User: How does a small helical protein grip a surface that mixes charged side chains, aromatic rings and glycines? My target is a type II toxin-antitoxin HicA family toxin from Chloroflexota, and the binder has 90 residues.
Target: MPSKAEKLLEQMRNSKSNWKRADLDKLYQGFGFVISHGGSHDIVKHPGFPQLRATLPRHRELAKGYVEFAVKLIDRLLELQKESEG
Starting binder: SRLRRIKRLLKEILREIRENFGSFLKEVGMEEDIEDDLEDDDDSEEVIEEMIDILEILLSLLRDYVDDEEAEAMRRIYRKFIAVARLIRQ

Predicted complex (target, then binder):
Amino acid sequence: MPSKAEKLLEQMRNSKSNWKRADLDKLYQGFGFVISHGGSHDIVKHPGFPQLRATLPRHRELAKGYVEFAVKLIDRLLELQKESEG
Amino acid sequence: SRLRRIKRLLKEILREIRENFGSFLKEVGMEEDIEDDLEDDDDSEEVIEEMIDILEILLSLLRDYVDDEEAEAMRRIYRKFIAVARLIRQ
């Protein structure tokens, strides 16, 4: 029943270490975010909720902070999607 | 110039986070991101937007990290950040 992205989100809730940039790409894209090139970092945006924004470094391995923020941002997305259904 | 002043204010905020919340930066693994921004001499709008994005991440995480005694310092830093970010995006 859960999507690949929903399973990944749950894994990241339980552990913030040893994730790669590609894992965050899959997570963000699986929840409808679009990733584009910026300056030294890439820009993460959601077409339906422009207030939801993040940045990602281009390093293969990511600091825990980026993983933790991604979980928070997607939790906020899910809250906003719930509100827009009501 | 306006962009140079804005970048200077953003660097002051980064320094306050580094000086007051070093343990937090180590815990989230973002010490190098702070140092990279502090050493960057590029005043372009693109670099400034990246600094803002990094600060939004840090301040969002820091809010969950601090105890009650630290919360006032974090809120003062956050208010400085919001004021500066609005100058860029208005």

Expert: It has to pair polar groups while covering nonpolar ones. The starting binder lays its fourth helix across target Thr55, Tyr66 and Phe69, with acidic residues reaching target Arg53 and Lys72. Its second and third helices meet the target around Gly65. All structures and binding effects here, however plausible, are predictions rather than measurements.

User: Taking that binder as the incumbent, does the D37F/K80E mutant outperform it?

Expert: Yes, it is predicted to, and it becomes the incumbent. Binder Asp37, in the third helix, has no lasting target contact, whereas Phe37 rests against target His41. Position 80 stays off the interface with either charge. Covering the histidine ring is a plausible benefit, but the two edits are not separated.

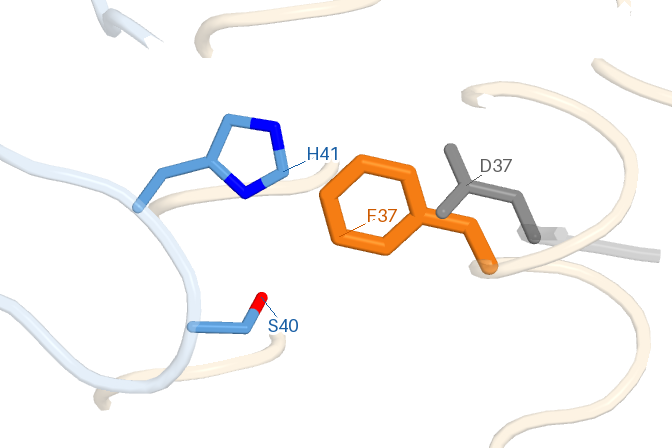
D37F beside target Ser40 and His41, with the old side chain gray, the new one orange and target residues blue. Dashes in these pictures mark polar contacts in a single prediction; a bond that most other predictions lack is treated as absent in the text.

User: What is the net effect of S60Y on binding?

Expert: A predicted loss, so the serine stays. Binder Ser60, in the fourth helix, sits against target Phe69. Tyrosine keeps that contact and also leans on target Lys72. The added contact does not explain the loss, though the ring may be too bulky here.

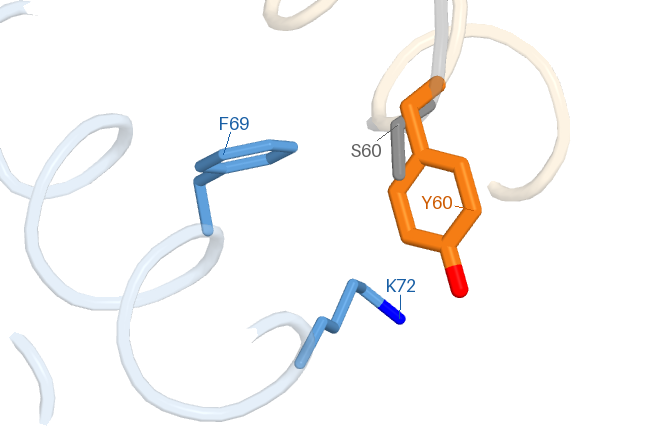
S60Y with target Phe69 and Lys72.

User: Is F37W/D53E a help, a hindrance or neither?

Expert: Neither, by prediction, and the incumbent stands. Binder Trp37 covers target His41 as phenylalanine does. In the fourth helix, Glu53 keeps the aspartate's salt bridge to target Arg53 and its contact with Thr55, and adds packing against the arginine. The edits could each be neutral, or they could cancel.

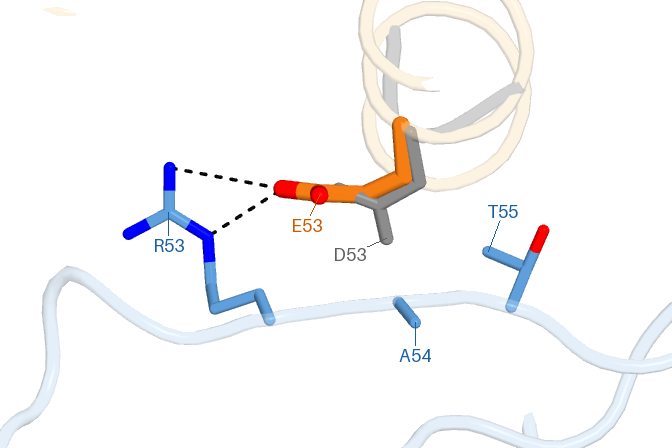
D53E with target Arg53, Ala54 and Thr55.

User: How would binding shift with D53E alone?

Expert: It would probably strengthen, and this mutant takes over. The extra methylene appears to let binder Glu53 lie along target Arg53 while still pairing with its charge. Binder Tyr65 also gains a hydrogen bond to target Glu68. By inference, Trp37 offsets this benefit in the previous mutant.

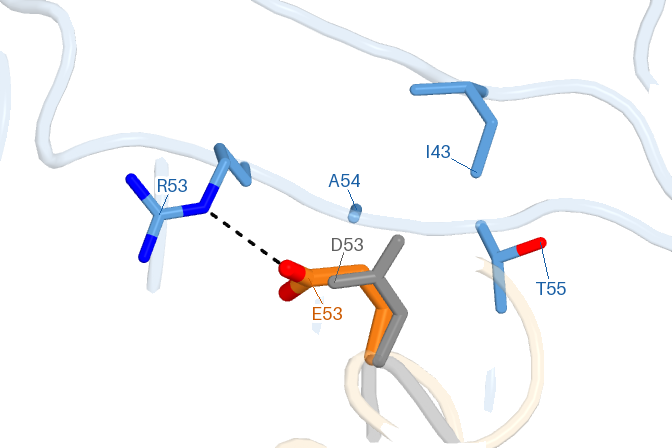
D53E with target Ile43, Arg53, Ala54 and Thr55.

User: How does V47N/E53I/I54F stack up against the incumbent?

Expert: Ahead of it in predicted binding, so all three edits carry forward. Binder Ile53 gives up the salt bridge but lies across target Arg53, Ala54 and Thr55, while binder Glu56 takes over pairing with the arginine. Phe54 only grazes target Thr55 and Tyr66, where isoleucine packs properly, and Asn47 loses valine's faint touch on target Gly39. Nonpolar cover on the strand is an attractive explanation, but no single edit can claim the gain.

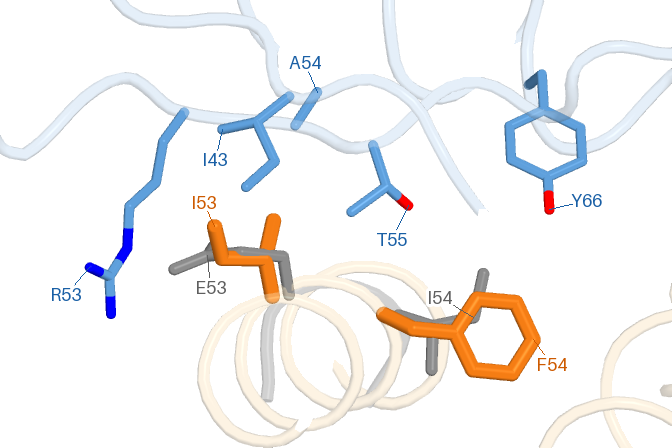
E53I and I54F with target Ile43, Arg53, Ala54, Thr55 and Tyr66.

User: Does the Y65H mutant outperform the incumbent?

Expert: No, they are predicted to perform alike, and tyrosine stays. Binder Tyr65, in the fourth helix, has no steady target contact in this incumbent. Histidine hydrogen-bonds to target Glu68, but binder Asp64 also ends up near that like charge, which may cancel any benefit.

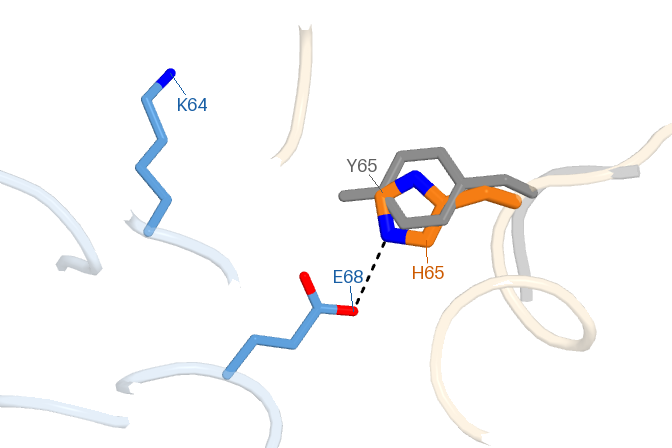
Y65H with target Lys64 and Glu68.

User: What is the net effect of E50A?

Expert: No net effect is predicted, so it is not adopted. Binder Glu50, in the fourth helix, hydrogen-bonds to the target backbone from Gly39 to His41 and to the Ser40 side chain. Alanine keeps only the packing against target Ile43. Perhaps those bonds merely repay the cost of stripping water from a carboxylate.

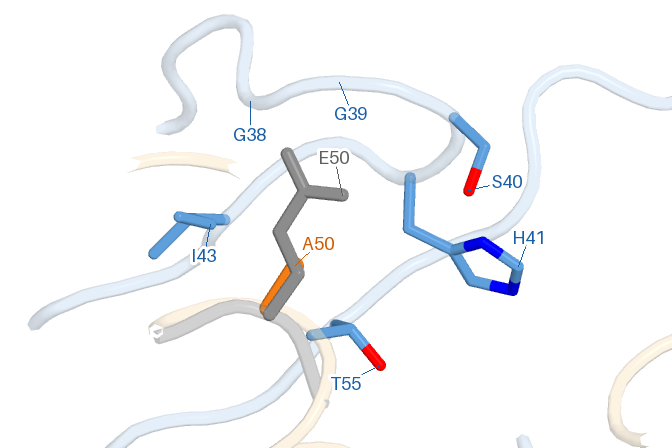
E50A with target Gly38, Gly39, Ser40, His41, Ile43 and Thr55.

User: What is your verdict on F37V?

Expert: Neither help nor hindrance in the prediction, and Phe37 remains. Valine only brushes target His41, while binder Asp40 gains a hydrogen bond to target Ser40. An aromatic ring at binder position 37 therefore looks dispensable, which is further reason for caution in crediting it with the earlier gain.

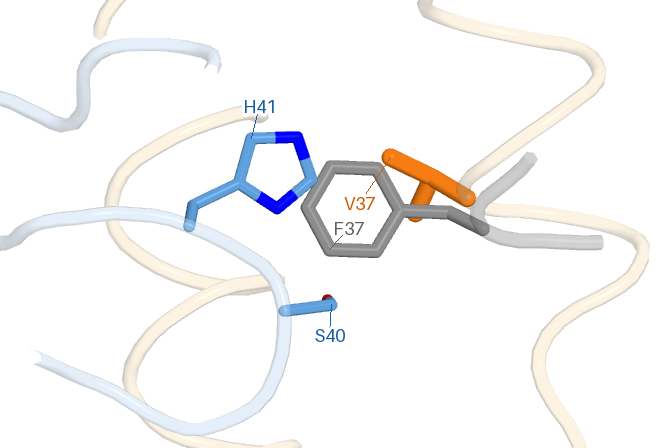
F37V with target Ser40 and His41.

User: How would binding shift if the binder took on I57E?

Expert: It would probably strengthen, making this the incumbent. Binder Ile57, in the fourth helix, lies against target Ala54 and Phe69. Glutamate packs against target Tyr66 and Phe69 and hydrogen-bonds to both the backbone and side chain of Thr55. It likely suits this spot because its carbon stem covers the rings while its tip satisfies polar groups that isoleucine cannot.

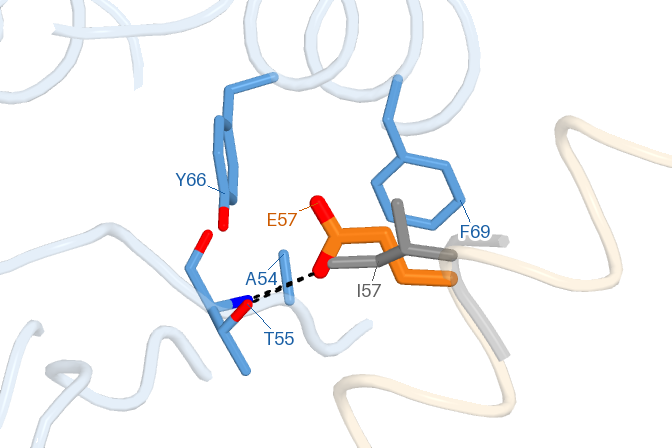
I57E with target Ala54, Thr55, Tyr66 and Phe69.

User: How does R18A/D36E/Y65N stack up?

Expert: Behind the incumbent in predicted binding, so it is set aside. Binder Asp36, in the third helix, touches target Ser40 and forms a salt bridge with Arg60. Glu36 instead hydrogen-bonds to target His59, and binder Glu32 also loses its hold on that arginine. Binder positions 18 and 65 have no steady target contact before or after. Releasing the arginine may matter, but the cause is unresolved.

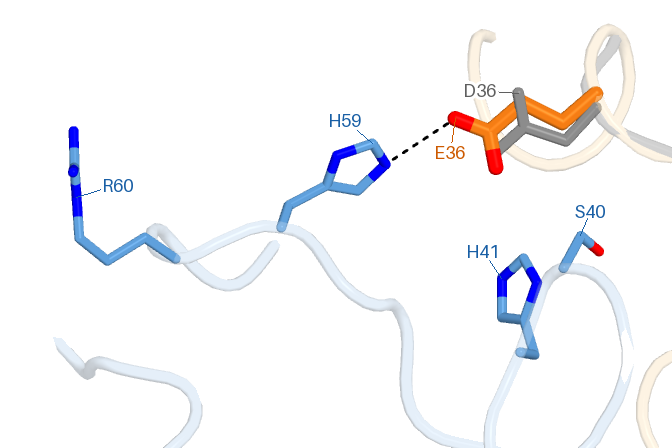
D36E with target Ser40, His41, His59 and Arg60.

User: Does D36E by itself outperform the incumbent?

Expert: No, their predicted binding is alike, and aspartate stays. This time binder Glu36 keeps both the contact with target Ser40 and the salt bridge to Arg60. Either acid seems to serve, so the previous loss probably involves R18A, Y65N or the combination.

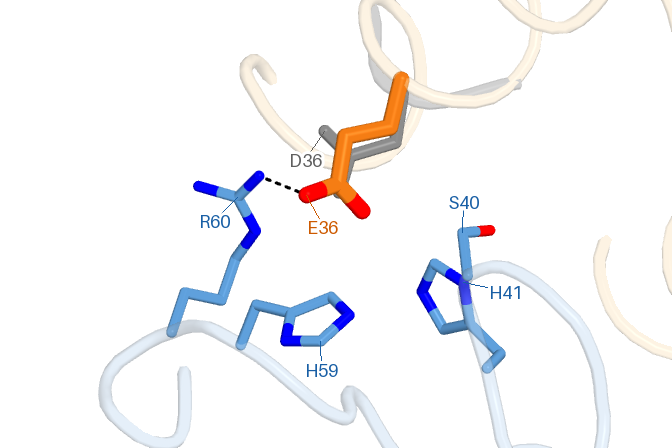
D36E with target Ser40, His41, His59 and Arg60.

User: What is the net effect of V28R?

Expert: A net loss in predicted binding, so valine remains. Binder Val28, in the second helix, nestles against target Gly65, and their backbones hydrogen-bond. Arginine preserves this and adds a salt bridge to target Glu68. However, the bridges from binder Glu27 to target Lys64 and from binder Asp36 to target Arg60 disappear. The long cation may unsettle the surrounding fit.

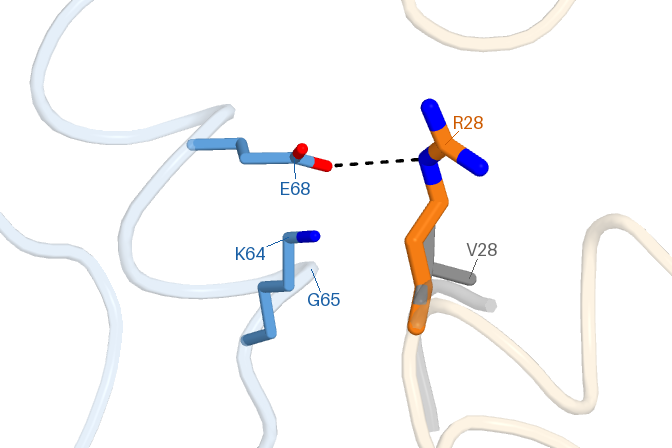
V28R with target Lys64, Gly65 and Glu68.

User: Is E56K/L61R a help, a hindrance or neither?

Expert: A large predicted hindrance, and the incumbent stands. In the fourth helix, Lys56 loses the salt bridge to target Arg53, although binder Glu49 steps in. Leu61 fits against target Gly65, Glu68 and Phe69. Arginine there gains a salt bridge to that glutamate and a hydrogen bond to the glycine backbone, but neighbouring packing on target Gly65, Tyr66 and Phe69 falls away. Either the charge reversal or the charge in a snug nonpolar spot could be responsible, or both.

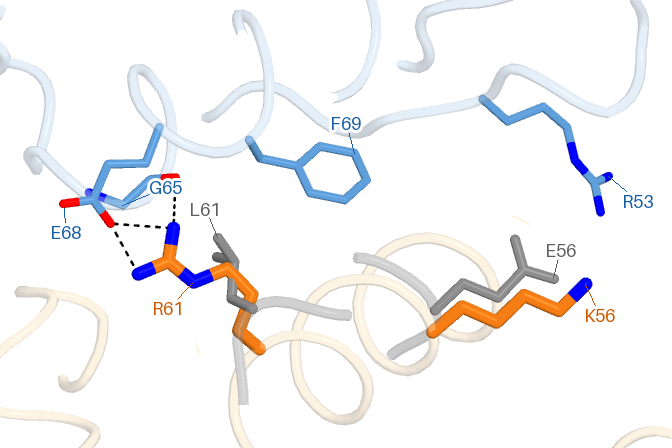
E56K and L61R with target Arg53, Gly65, Glu68 and Phe69.

User: How would binding shift with D68E?

Expert: It would probably not shift, so the edit is dropped. Binder position 68 lies in the fifth helix, where neither acid makes steady contact with the target.

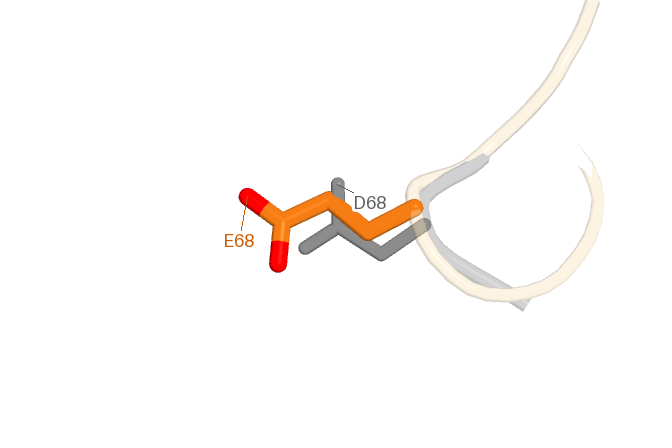
D68E, with no target residue near enough to draw.

User: How does E56N/E57A/S60N stack up?

Expert: Behind the incumbent, by prediction, so none of it is kept. Binder Asn56 loses the salt bridge to target Arg53. Ala57 still touches target Phe69 but gives up Tyr66 and the hydrogen bonds to Thr55. Asn60 barely reaches target Lys72, whereas serine hydrogen-bonds to it and touches Phe69. The result fits a useful role for this stretch of the fourth helix, without showing which edit costs most.

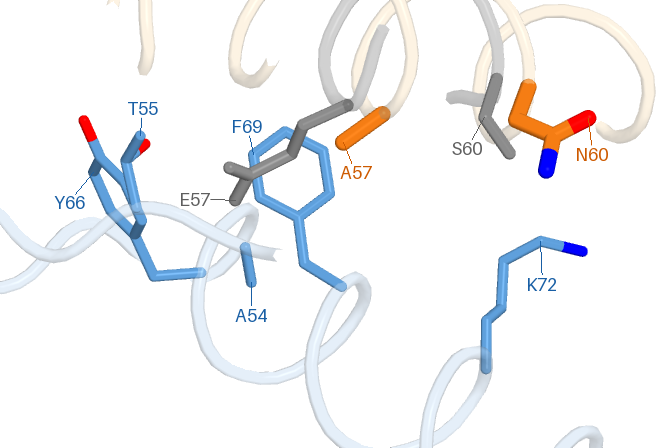
E57A and S60N with target Ala54, Thr55, Tyr66, Phe69 and Lys72.

User: Does the D40S mutant outperform the incumbent?

Expert: No, they are predicted to bind alike, and aspartate stays. Binder position 40 is in a loop, and neither side chain holds a target contact here, so its charge seems to matter little.

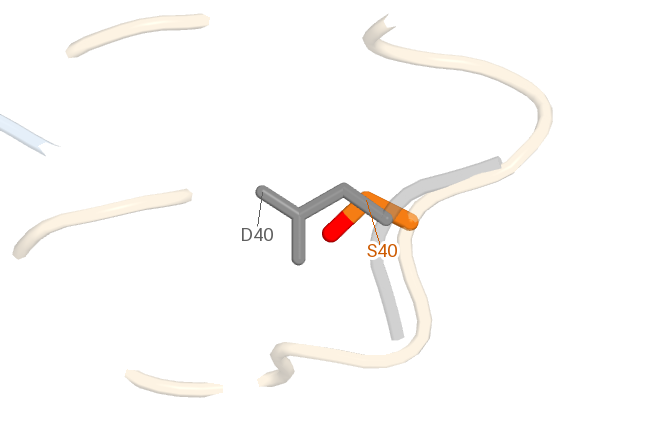
D40S, with no target residue close enough to show.

User: What is the net effect of A85V?

Expert: None is predicted, and the incumbent is unchanged. Binder position 85, in the fifth helix, stays clear of the target as alanine or valine, so the added bulk covers nothing on it.

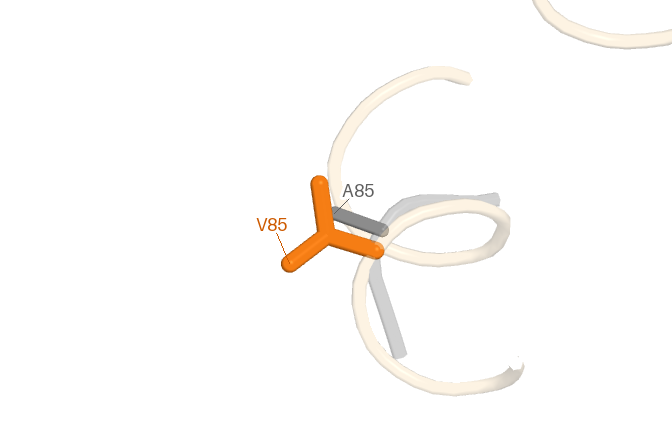
A85V, with no target residue within drawing range.

User: Which design is best overall, and what does this target want?

Expert: The best is the I57E mutant, carrying D37F/V47N/D53I/I54F/I57E/K80E relative to the start. It is predicted to bind far better than the starting binder, with a confidently modelled interface.
Final binder: SRLRRIKRLLKEILREIRENFGSFLKEVGMEEDIEDFLEDDDDSEENIEEMIIFLEELLSLLRDYVDDEEAEAMRRIYREFIAVARLIRQ

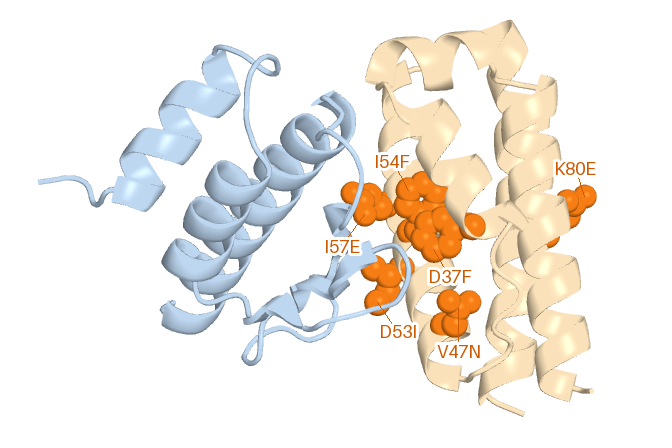
The final complex, with the target pale blue, the binder pale orange and side chains that differ from the start as orange spheres.

The predictions favor a fourth helix that combines nonpolar cover with well-placed acids. Binder position 57 suits glutamate, which bonds to target Thr55 while lying against Tyr66 and Phe69. Position 53 appears to want more carbon against the strand around target Arg53 than aspartate offers: glutamate helps alone, and isoleucine does well alongside other edits, with binder Glu56 pairing with the arginine. Small Ser60 and nonpolar Val28, Met30 and Leu61 fit against the target helix from Gly65 to Phe69.

Around that centre, the favored design sets binder Glu27 by target Lys64, Glu32 and Asp36 by Arg60, Glu49 by Lys45, and Asp64 by Lys72, though most of these pairs are not tested singly. Binder positions 37 and 50 tolerate smaller side chains, and the edits at 40, 68 and 85 change little.

The predictions disfavor tyrosine at binder position 60, arginine at 28, and stripping the acids from 56 and 57 while enlarging 60. They most strongly disfavor Lys56 together with Arg61. Both mutants that reach target Glu68 with an arginine fare worse, so a new salt bridge appears to be a poor trade when it disturbs the contacts around it.